Side-chain swaps in a nanobody against a Streptomyces DUF2087 protein

The binder, a nanobody of 122 residues, covered a largely helical, nonpolar surface of a DUF2087 domain-containing protein from Streptomyces, along with the loops at its edges. All structures and changes in binding were predicted by computation, and none was checked by measurement.

Target sequence: MLWRFSEGEGEMTEKPLTHKQALAAVIQALGGTWDTERAVLALRVAGYRPADDEAAGKEARRNLRELAQDGVIVRPDPDQAVYRPA

Starting binder: QVQLQESGGGLVQAGGSLRLSCAASGSISNIFATGWYRQAPGKEREFVATISSGGNTNYADSVKGRFTISRDNAKNTVYLQMNSLKPEDTAVYYCAVAQFRGGNYFSFRLYWGQGTQVTVSS

Predicted complex (target, then binder):
């Protein structure tokens, strides 16, 4: 029985996560810096099965941009595609 | 479902070294990353280092160049080699594991160890 320790904790759920939700959860939990490669790995471990590496990268970049637009993460250097928790 | 055991903490003088270990057992499939976090008295828990299942490492600026995270897959153990220790590194160090569940559910779990005390004397 691996269930959320309690409802509403925000770390995990028994329900499917969207890619955006999965990235938000792991970035907020682990901290540190996040590039496309790290985000792709997180999505793949979460169950994402892209058609190829190009598709994987596009999906990861899209979700990172959306999380930054939402204020969940920040991109400290606009010349680098690297994010961290806000 | 994941149990974590930290070890390797203790008292060391400034400039010294320690190696922390985090052994994982239980339902350990689909682990994305293992990390170290620390909490000093009166402060919030802070990120120290992570290592992903792909081997990518990430460090807090305050420890970069002094600490090295590594993994022994055969032992399901992650290490934190801490060199050039400073009194500011004094804290309880916690291991954490981030796990996604596969199949019909894409869920996220974060597991914590009990912590190990590191004390750096001047």
């Amino acid at each position: 029985m691996l269930w959320r320790f309690s409802e509403g904790e925000g770390e995990m759920t028994e329900k499917p996560l969207t890619h955006k939700q999965a990235l938000a959860a792991v970035i907020q939990a682990l901290g540190g810096t996040w590039d496309t490669e790290r985000a792709v790995l997180a999505l793949r471990v979460a169950g994402y099965r892209p058609a190829d590496d190009e598709a994987a990268g596009k999906e990861a970049r899209r979700n990172l941009r959306e999380l930054a637009q939402d204020g969940v993460i920040v991109r400290p250097d606009p010349d680098q595609a690297v994010y961290r928790p806000a | 479902q994941v149990q974590l055991q930290e070890s390797g903490g203790g008292l060391v003088q400034a400039g010294g070294s320690l190696r922390l270990s985090c052994a994982a057992s239980g339902s350990i499939s689909n682990i994305f990353a293992t990390g170290w976090y620390r909490q000093a008295p009166g402060k919030e828990r802070e990120f120290v280092a992570t290592i992903s299942s792909g081997g990518n490492t990430n460090y807090a600026d305050s420890v970069k160049g002094r600490f090295t995270i590594s993994r022994d897959n055969a032992k399901n153990t992650v290490y934190l080699q801490m060199n050039s220790l400073k009194p500011e590194d004094t804290a309880v160090y916690y291991c954490a594991v981030a796990q996604f569940r596969g199949g019909n559910y894409f869920s996220f779990r974060l597991y914590w160890g009990q912590g190990t005390q590191v004390t750096v004397s001047s």

Numbering runs sequentially along each chain, with no antibody scheme. Each mutant was made from the best design so far, initially the starting binder, and compared with it.

1. The first swap was R to Y at position 109, in the binder's CDR3 loop. The arginine lay against target W3 and formed a salt bridge with E14. This swap presumably made the binder far inferior to the starting design. The tyrosine only grazed W3, and the binder shifted on the target. A neutral ring cannot replace an ion pair, which may explain part of the loss.

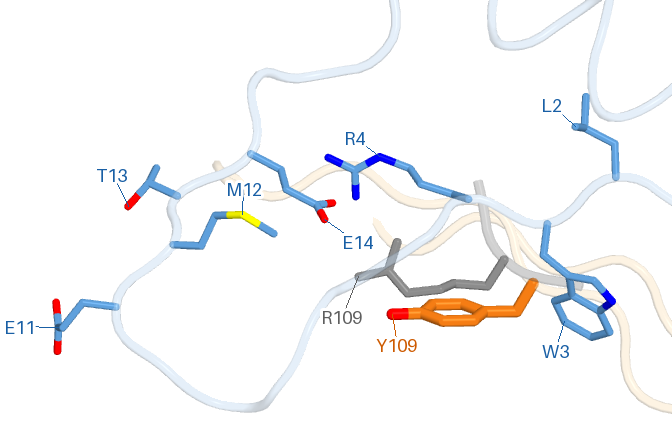
R to Y at binder position 109 near target W3 and E14, with the old side chain gray, the new one orange and target residues blue. Dashes in these pictures mark polar contacts in a single prediction; a bond that most other predictions lack is treated as absent in the text.

2. This mutant combined F to Y at position 32, in CDR1, with S to Q at position 107, in CDR3. F32 sat among target V26, L30, W34, L41, A42 and V45, while S107 brushed T13, E14 and L17. It was predicted to be a weaker binder. Y32 kept the same neighbors, Q107 just reached target M12, and binder F100 lost target A22. A hydroxyl may be unwelcome in so nonpolar a patch, but either swap could have been responsible.

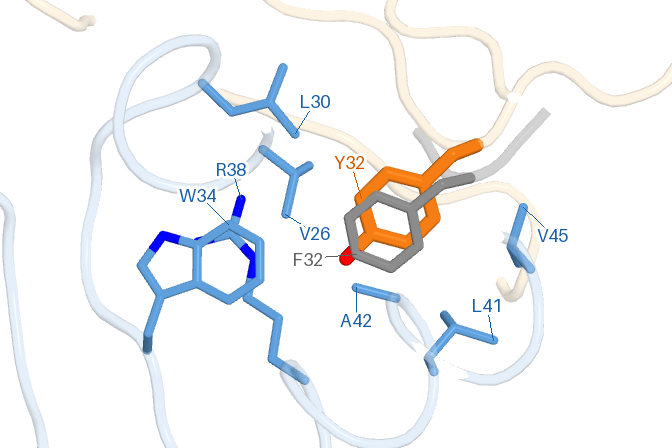
F to Y at binder position 32, among target V26, L30, W34, L41, A42 and V45.

3. Next came Y to F at position 105, in CDR3, where the tyrosine rested against target E14 and K15. With this swap, predicted affinity fell sharply, and the binder could not be placed reliably. Only a hydroxyl had been removed. It may have suited those charged neighbors, but the contacts did not explain so large an effect.

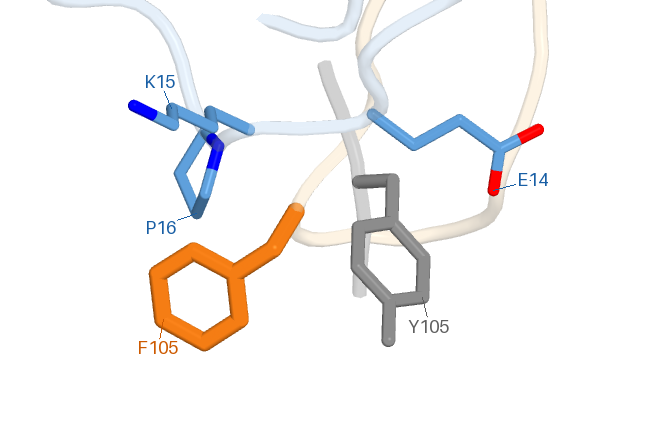
Y to F at binder position 105, near target E14, K15 and P16.

4. The swap F to L at position 100 replaced a CDR3 ring that touched target A22, V26, V45 and A46. The predicted change in binding was a decrease. Leucine kept the valines but lost the alanines, and binder L110 lost target A29. Although binder F106 moved toward target L17 and A22, the smaller side chain probably left this broad patch poorly covered.

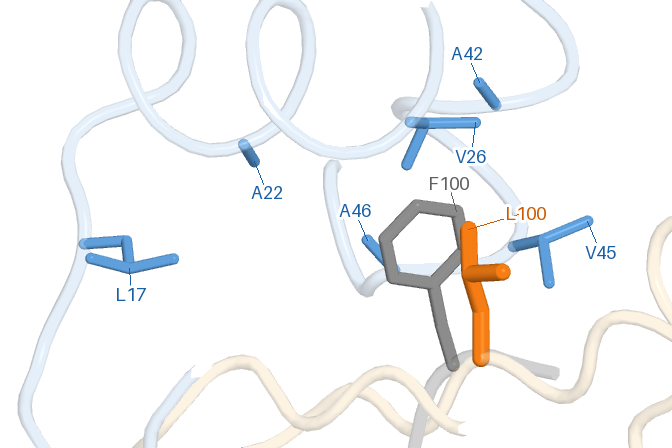
F to L at binder position 100, with target A22, V26, V45 and A46.

5. A to G at position 98 removed a CDR3 methyl group that touched target L30. This presumably left binding on par with the best design so far, and the swap was not kept. Glycine made no lasting contact, but the binder shifted and its F108 reached L30, perhaps making up for the loss.

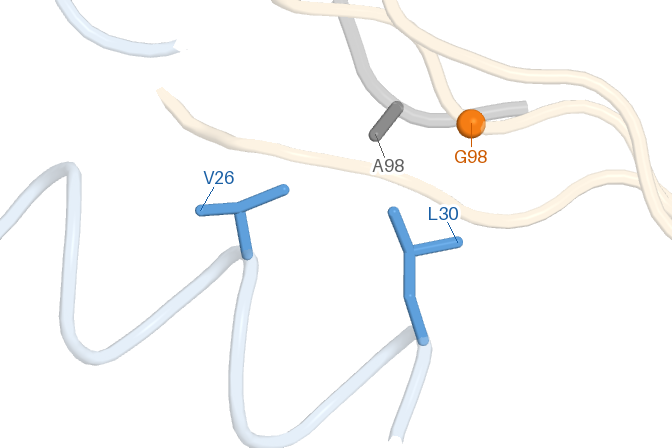
A to G at binder position 98, near target V26 and L30.

6. R to M at position 101, in CDR3, replaced another arginine that paired with target E14. This mutant was predicted to bind about as well as the best design so far, and was not kept. Methionine found no stable partner. The salt bridge apparently contributed little, as is common for ion pairs exposed to water.

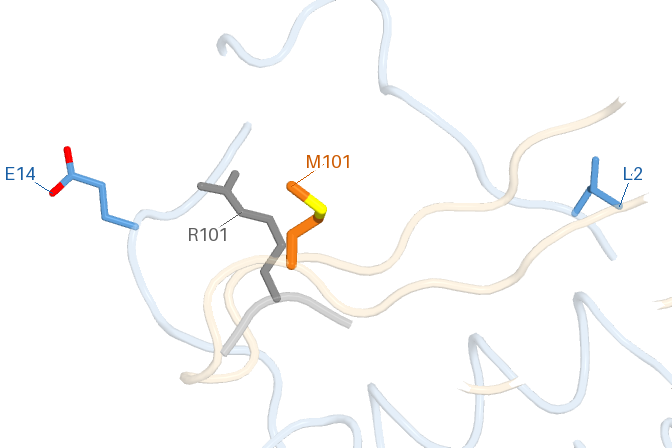
R to M at binder position 101, near target L2 and E14.

7. F to W at position 108 enlarged a CDR3 ring that lay along a target helix at A25, V26 and A29. Predicted affinity dropped steeply, and no trustworthy pose emerged. Small side chains such as alanine let a ring come close to a helix, and that close fit may have left no room for tryptophan.

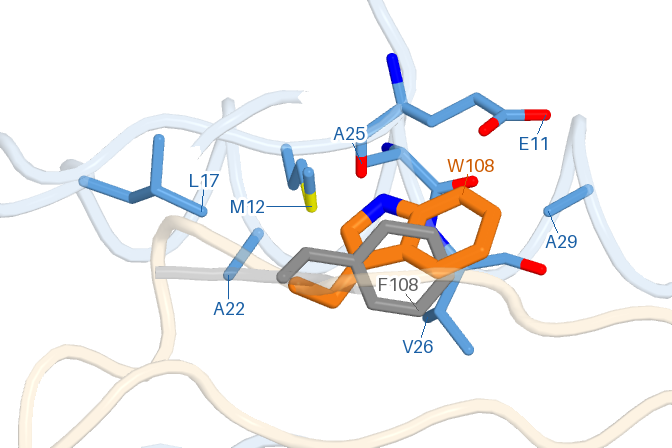
F to W at binder position 108, laid onto the earlier design's pose near target A25, V26 and A29.

8. S to D at position 107 changed the serine that lightly touched target T13, E14 and L17. The computed result was a large decrease in binding, with no dependable placement of the binder. A negative charge beside E14 could have been repelled, or the CDR3 loop may have needed a small, neutral residue here.

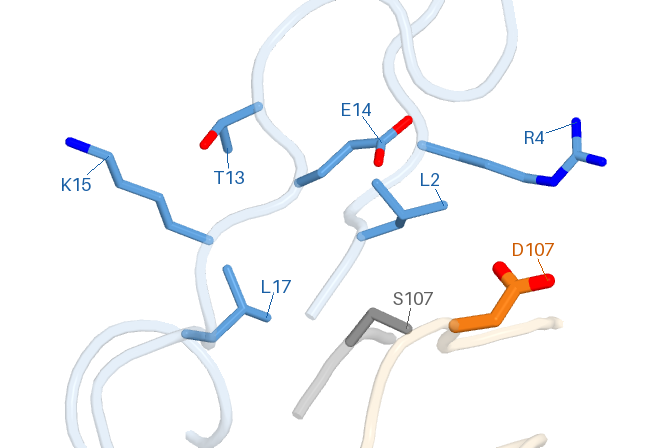
S to D at binder position 107, near target T13, E14 and L17.

9. S to D at position 53, in CDR2, altered a residue in marginal contact with target L41 and V45. This presumably made the binder far inferior, and its position on the target became uncertain. Those nonpolar neighbors offered nothing to repay the cost of stripping water from a charged group, which is one plausible reason.

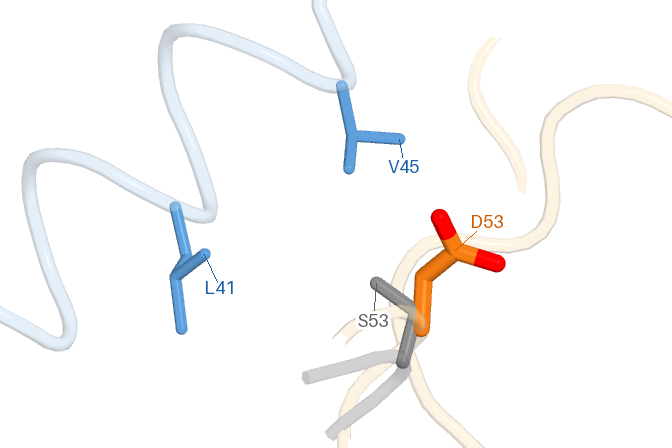
S to D at binder position 53, beside target L41 and V45.

10. This mutant paired N to R at position 58, in CDR2, with F to S at position 106, in CDR3. N58 hydrogen-bonded to target T33, including its backbone, and touched G32 and R38; F106 lay against target P16, A46 and G47. The mutant was predicted to be a stronger binder and became the best design so far. R58 kept the bonds to T33 and added a salt bridge to target D35, though it lay against the like-charged R38. S106 gave up the ring's contacts and made a backbone hydrogen bond to target T13. The new ion pair or a rearranged CDR3 could have helped, but neither swap was tested alone.

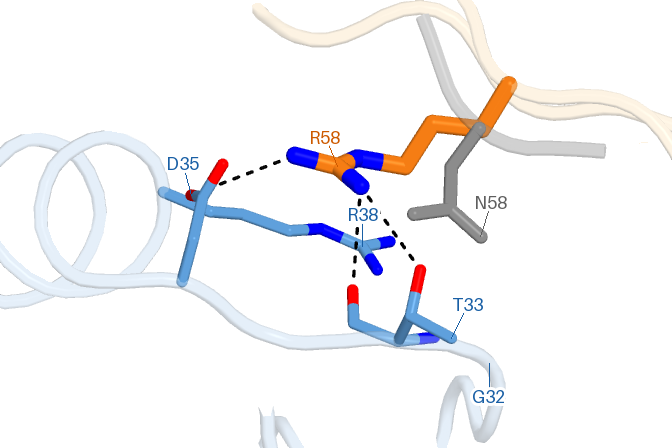
N to R at binder position 58, with target G32, T33, D35 and R38.

11. On that new background, T to H at position 50, in CDR2, was combined with R to L at position 109. T50 by then only skimmed target R38, and R109 rested against target E9. Predicted affinity fell a long way. H50 reached target L30, while L109 had no consistent contact. Binder Y37 lost its hydrogen bond to the L30 backbone, R58 lost its salt bridge, and L110 left target A29. The histidine may have crowded the interface, or the arginine may have been missed, as the first mutant also suggested.

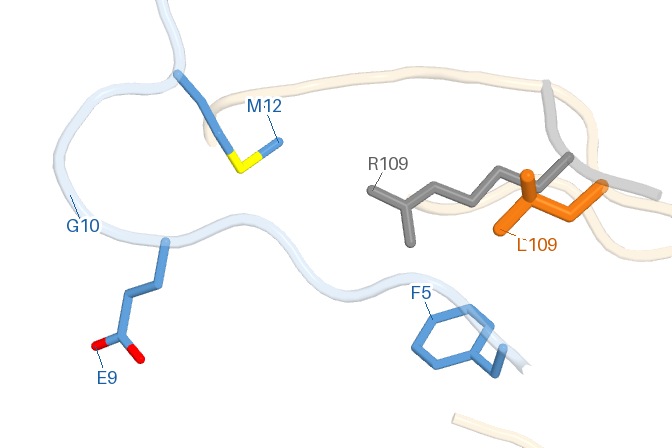
R to L at binder position 109, near target F5, E9, G10 and M12.

12. F to M at position 32 came with S to Y at position 106. F32 still occupied the nonpolar patch around target V26, W34 and V45, and S106 had its backbone bond to target T13. The prediction was a large loss of binding, without a credible pose. Flexible methionine may have filled the patch less well than a flat ring, or tyrosine may have disturbed CDR3; the two effects could not be separated.

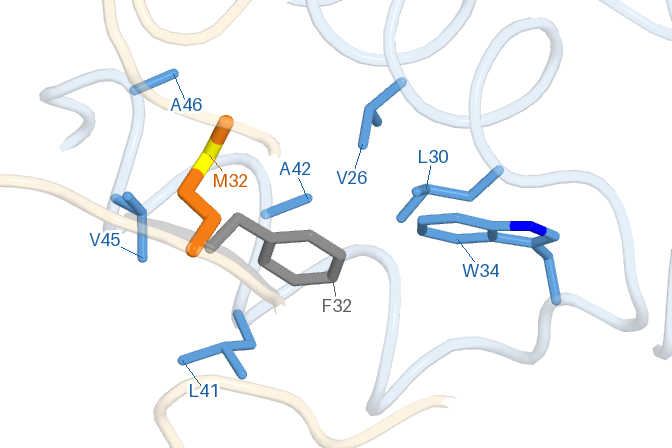
F to M at binder position 32, laid onto the earlier design's pose among target V26, L30, W34 and V45.

13. Y to F at position 105 was tried again, now with R58 and S106 present. Here the tyrosine had no persistent contact with the target. The swap presumably made the binder superior, and this mutant became the best design so far. The pose shifted, and F105 settled among target L17, H19, A22, L43, A46, G47 and Y48, with backbone-to-backbone hydrogen bonds to L17 and A46. Binder F100 also gained target A42. A ring without a hydroxyl probably suited this mostly nonpolar pocket. The contrast with mutant 3 suggested that removing F106, which had covered A46 and G47, opened the way, although position 58 had changed too.

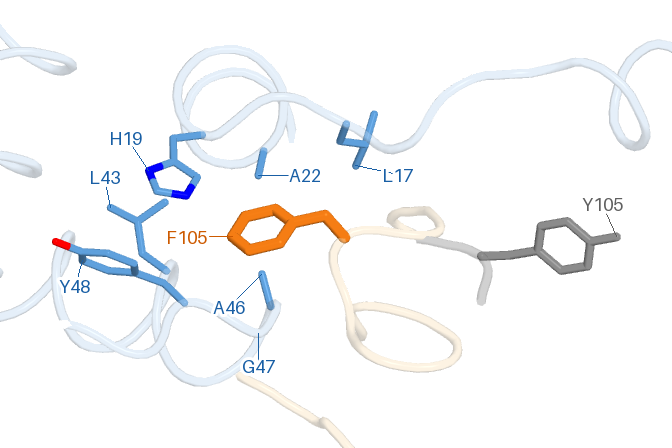
Y to F at binder position 105, with the old binder laid onto the new pose, among target L17, H19, A22, L43, A46, G47 and Y48.

14. With F105 carried forward, F to W at position 32 enlarged the ring that touched target V26, L30, W34, L41, A42 and V45. This mutant was predicted to be a far weaker binder and could not be placed with confidence. As the only lone swap at this position, it gave the clearest hint that the site had little tolerance for anything bulkier than phenylalanine.

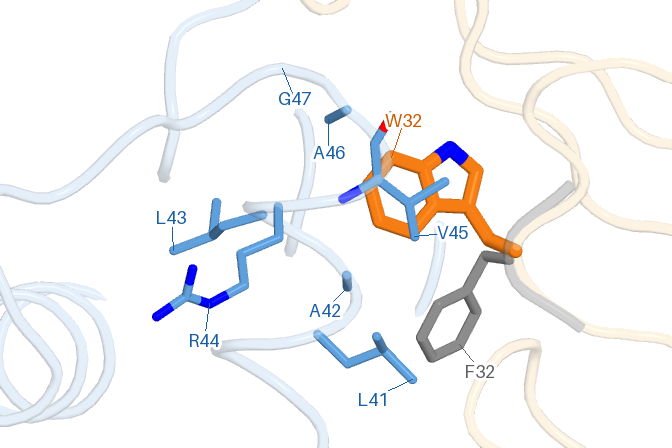
F to W at binder position 32, laid onto the earlier design's pose near target L41, A42 and V45.

15. F to Y at position 108 added a hydroxyl to the ring lying over target A25, V26 and A29. Predicted affinity fell heavily, and the pose was unreliable. Tyrosine and tryptophan both add size and a polar group, so their similar outcomes suggested a snug, nonpolar fit here.

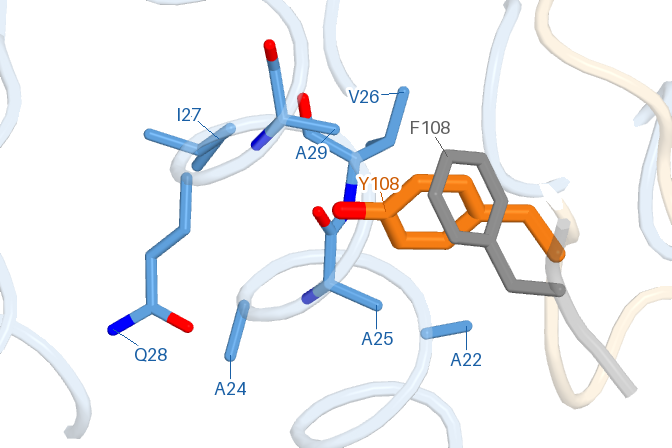
F to Y at binder position 108, laid onto the earlier design's pose near target A25, V26 and A29.

16. F to L at position 32 was joined by F to M at position 100. Both rings touched target V26, A42 and V45, with F32 extending to W34 and F100 to A22 and A46. Computed binding decreased greatly, and no convincing complex formed. The shares of the two swaps were unknown, but the result agreed with mutant 4 in suggesting that nonpolar chains did not readily replace rings on this face.

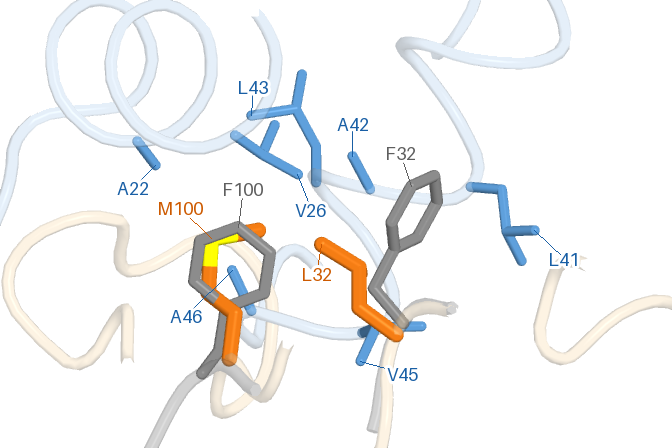
F to L at binder position 32 and F to M at position 100, laid onto the earlier design's pose near target V26, A42, V45 and A46.

17. S to R at position 53 accompanied N to G at position 104, in CDR3. S53 was at the fringe of target L41 and V45, and the N104 backbone hydrogen-bonded to that of target A46. Together they presumably made the binder far inferior. R53 lay against V45 and binder T50 gained a hydrogen bond to target R38, but G104 lost the backbone bond and F100 lost target A42. Glycine may have loosened the loop, or a charge at position 53 may again have been poorly tolerated.

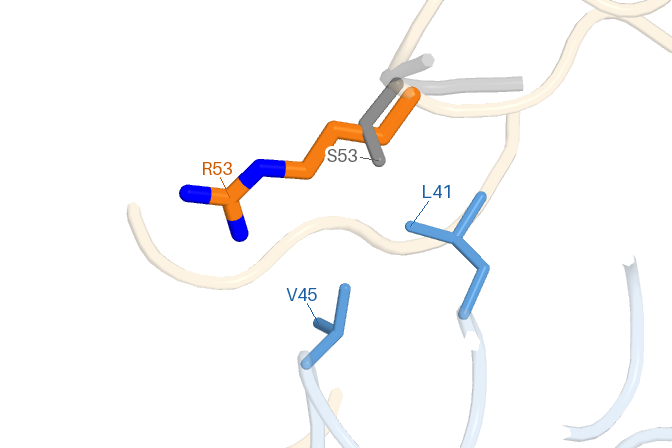
S to R at binder position 53, beside target L41 and V45.

18. N to V at position 30, in CDR1, changed a residue that only glanced target V45. This mutant was predicted to be a much weaker binder, with no well-defined pose. So slight a contact did not explain the result. Asparagine can adopt backbone shapes that valine resists, so the swap may have distorted the loop carrying F32.

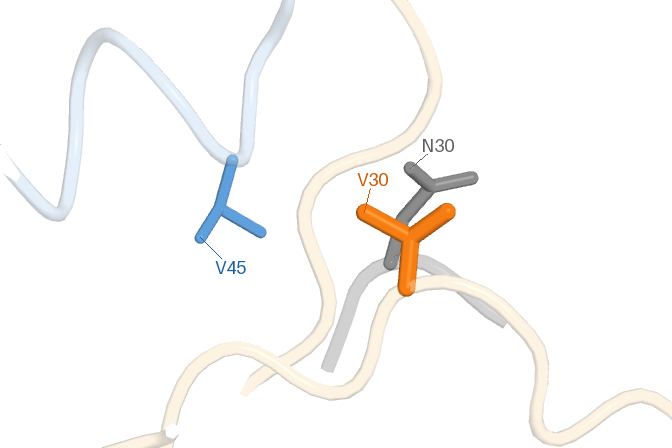
N to V at binder position 30, laid onto the earlier design's pose near target V45.

The best design overall was mutant 13, carrying N to R at position 58, Y to F at position 105 and F to S at position 106. Its interface was modelled with confidence, and it was predicted to bind far better than the starting design.

Final binder: QVQLQESGGGLVQAGGSLRLSCAASGSISNIFATGWYRQAPGKEREFVATISSGGNTRYADSVKGRFTISRDNAKNTVYLQMNSLKPEDTAVYYCAVAQFRGGNFSSFRLYWGQGTQVTVSS

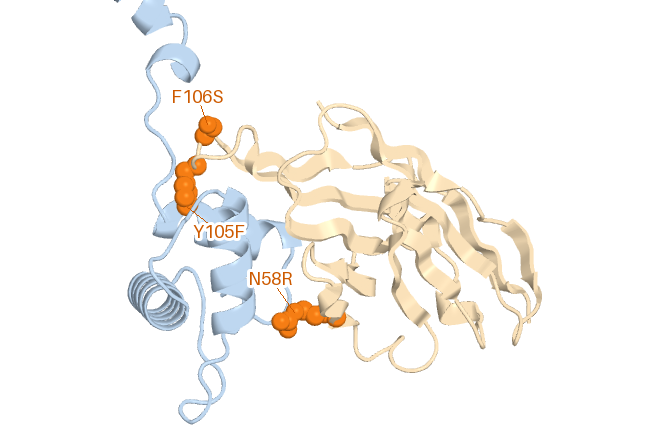
The whole final complex, with the target pale blue, the binder pale orange and the side chains that differ from the start as orange spheres.

For this target, the predictions favored phenylalanines spread over the nonpolar helical face: binder F32 against target V26, L30, W34, L41, A42 and V45, F100 between A22 and A46, and F108 along A25, V26 and A29. They favored another at position 105, in the pocket lined by target L17, L43 and Y48, but only in the design that already had S106 and R58. Around the edges, the preferred design used hydrogen bonds from binder Y37, N104 and F105 to the target backbone, and R58 reached target T33 and D35. Binder A98 and R101 each appeared dispensable.

The predictions argued against larger or more polar rings at binder positions 32 and 108, non-aromatic replacements at 100, aspartate at 53 or 107, and valine at 30. Both mutants lacking R109 also fared much worse, so keeping it was the safer choice.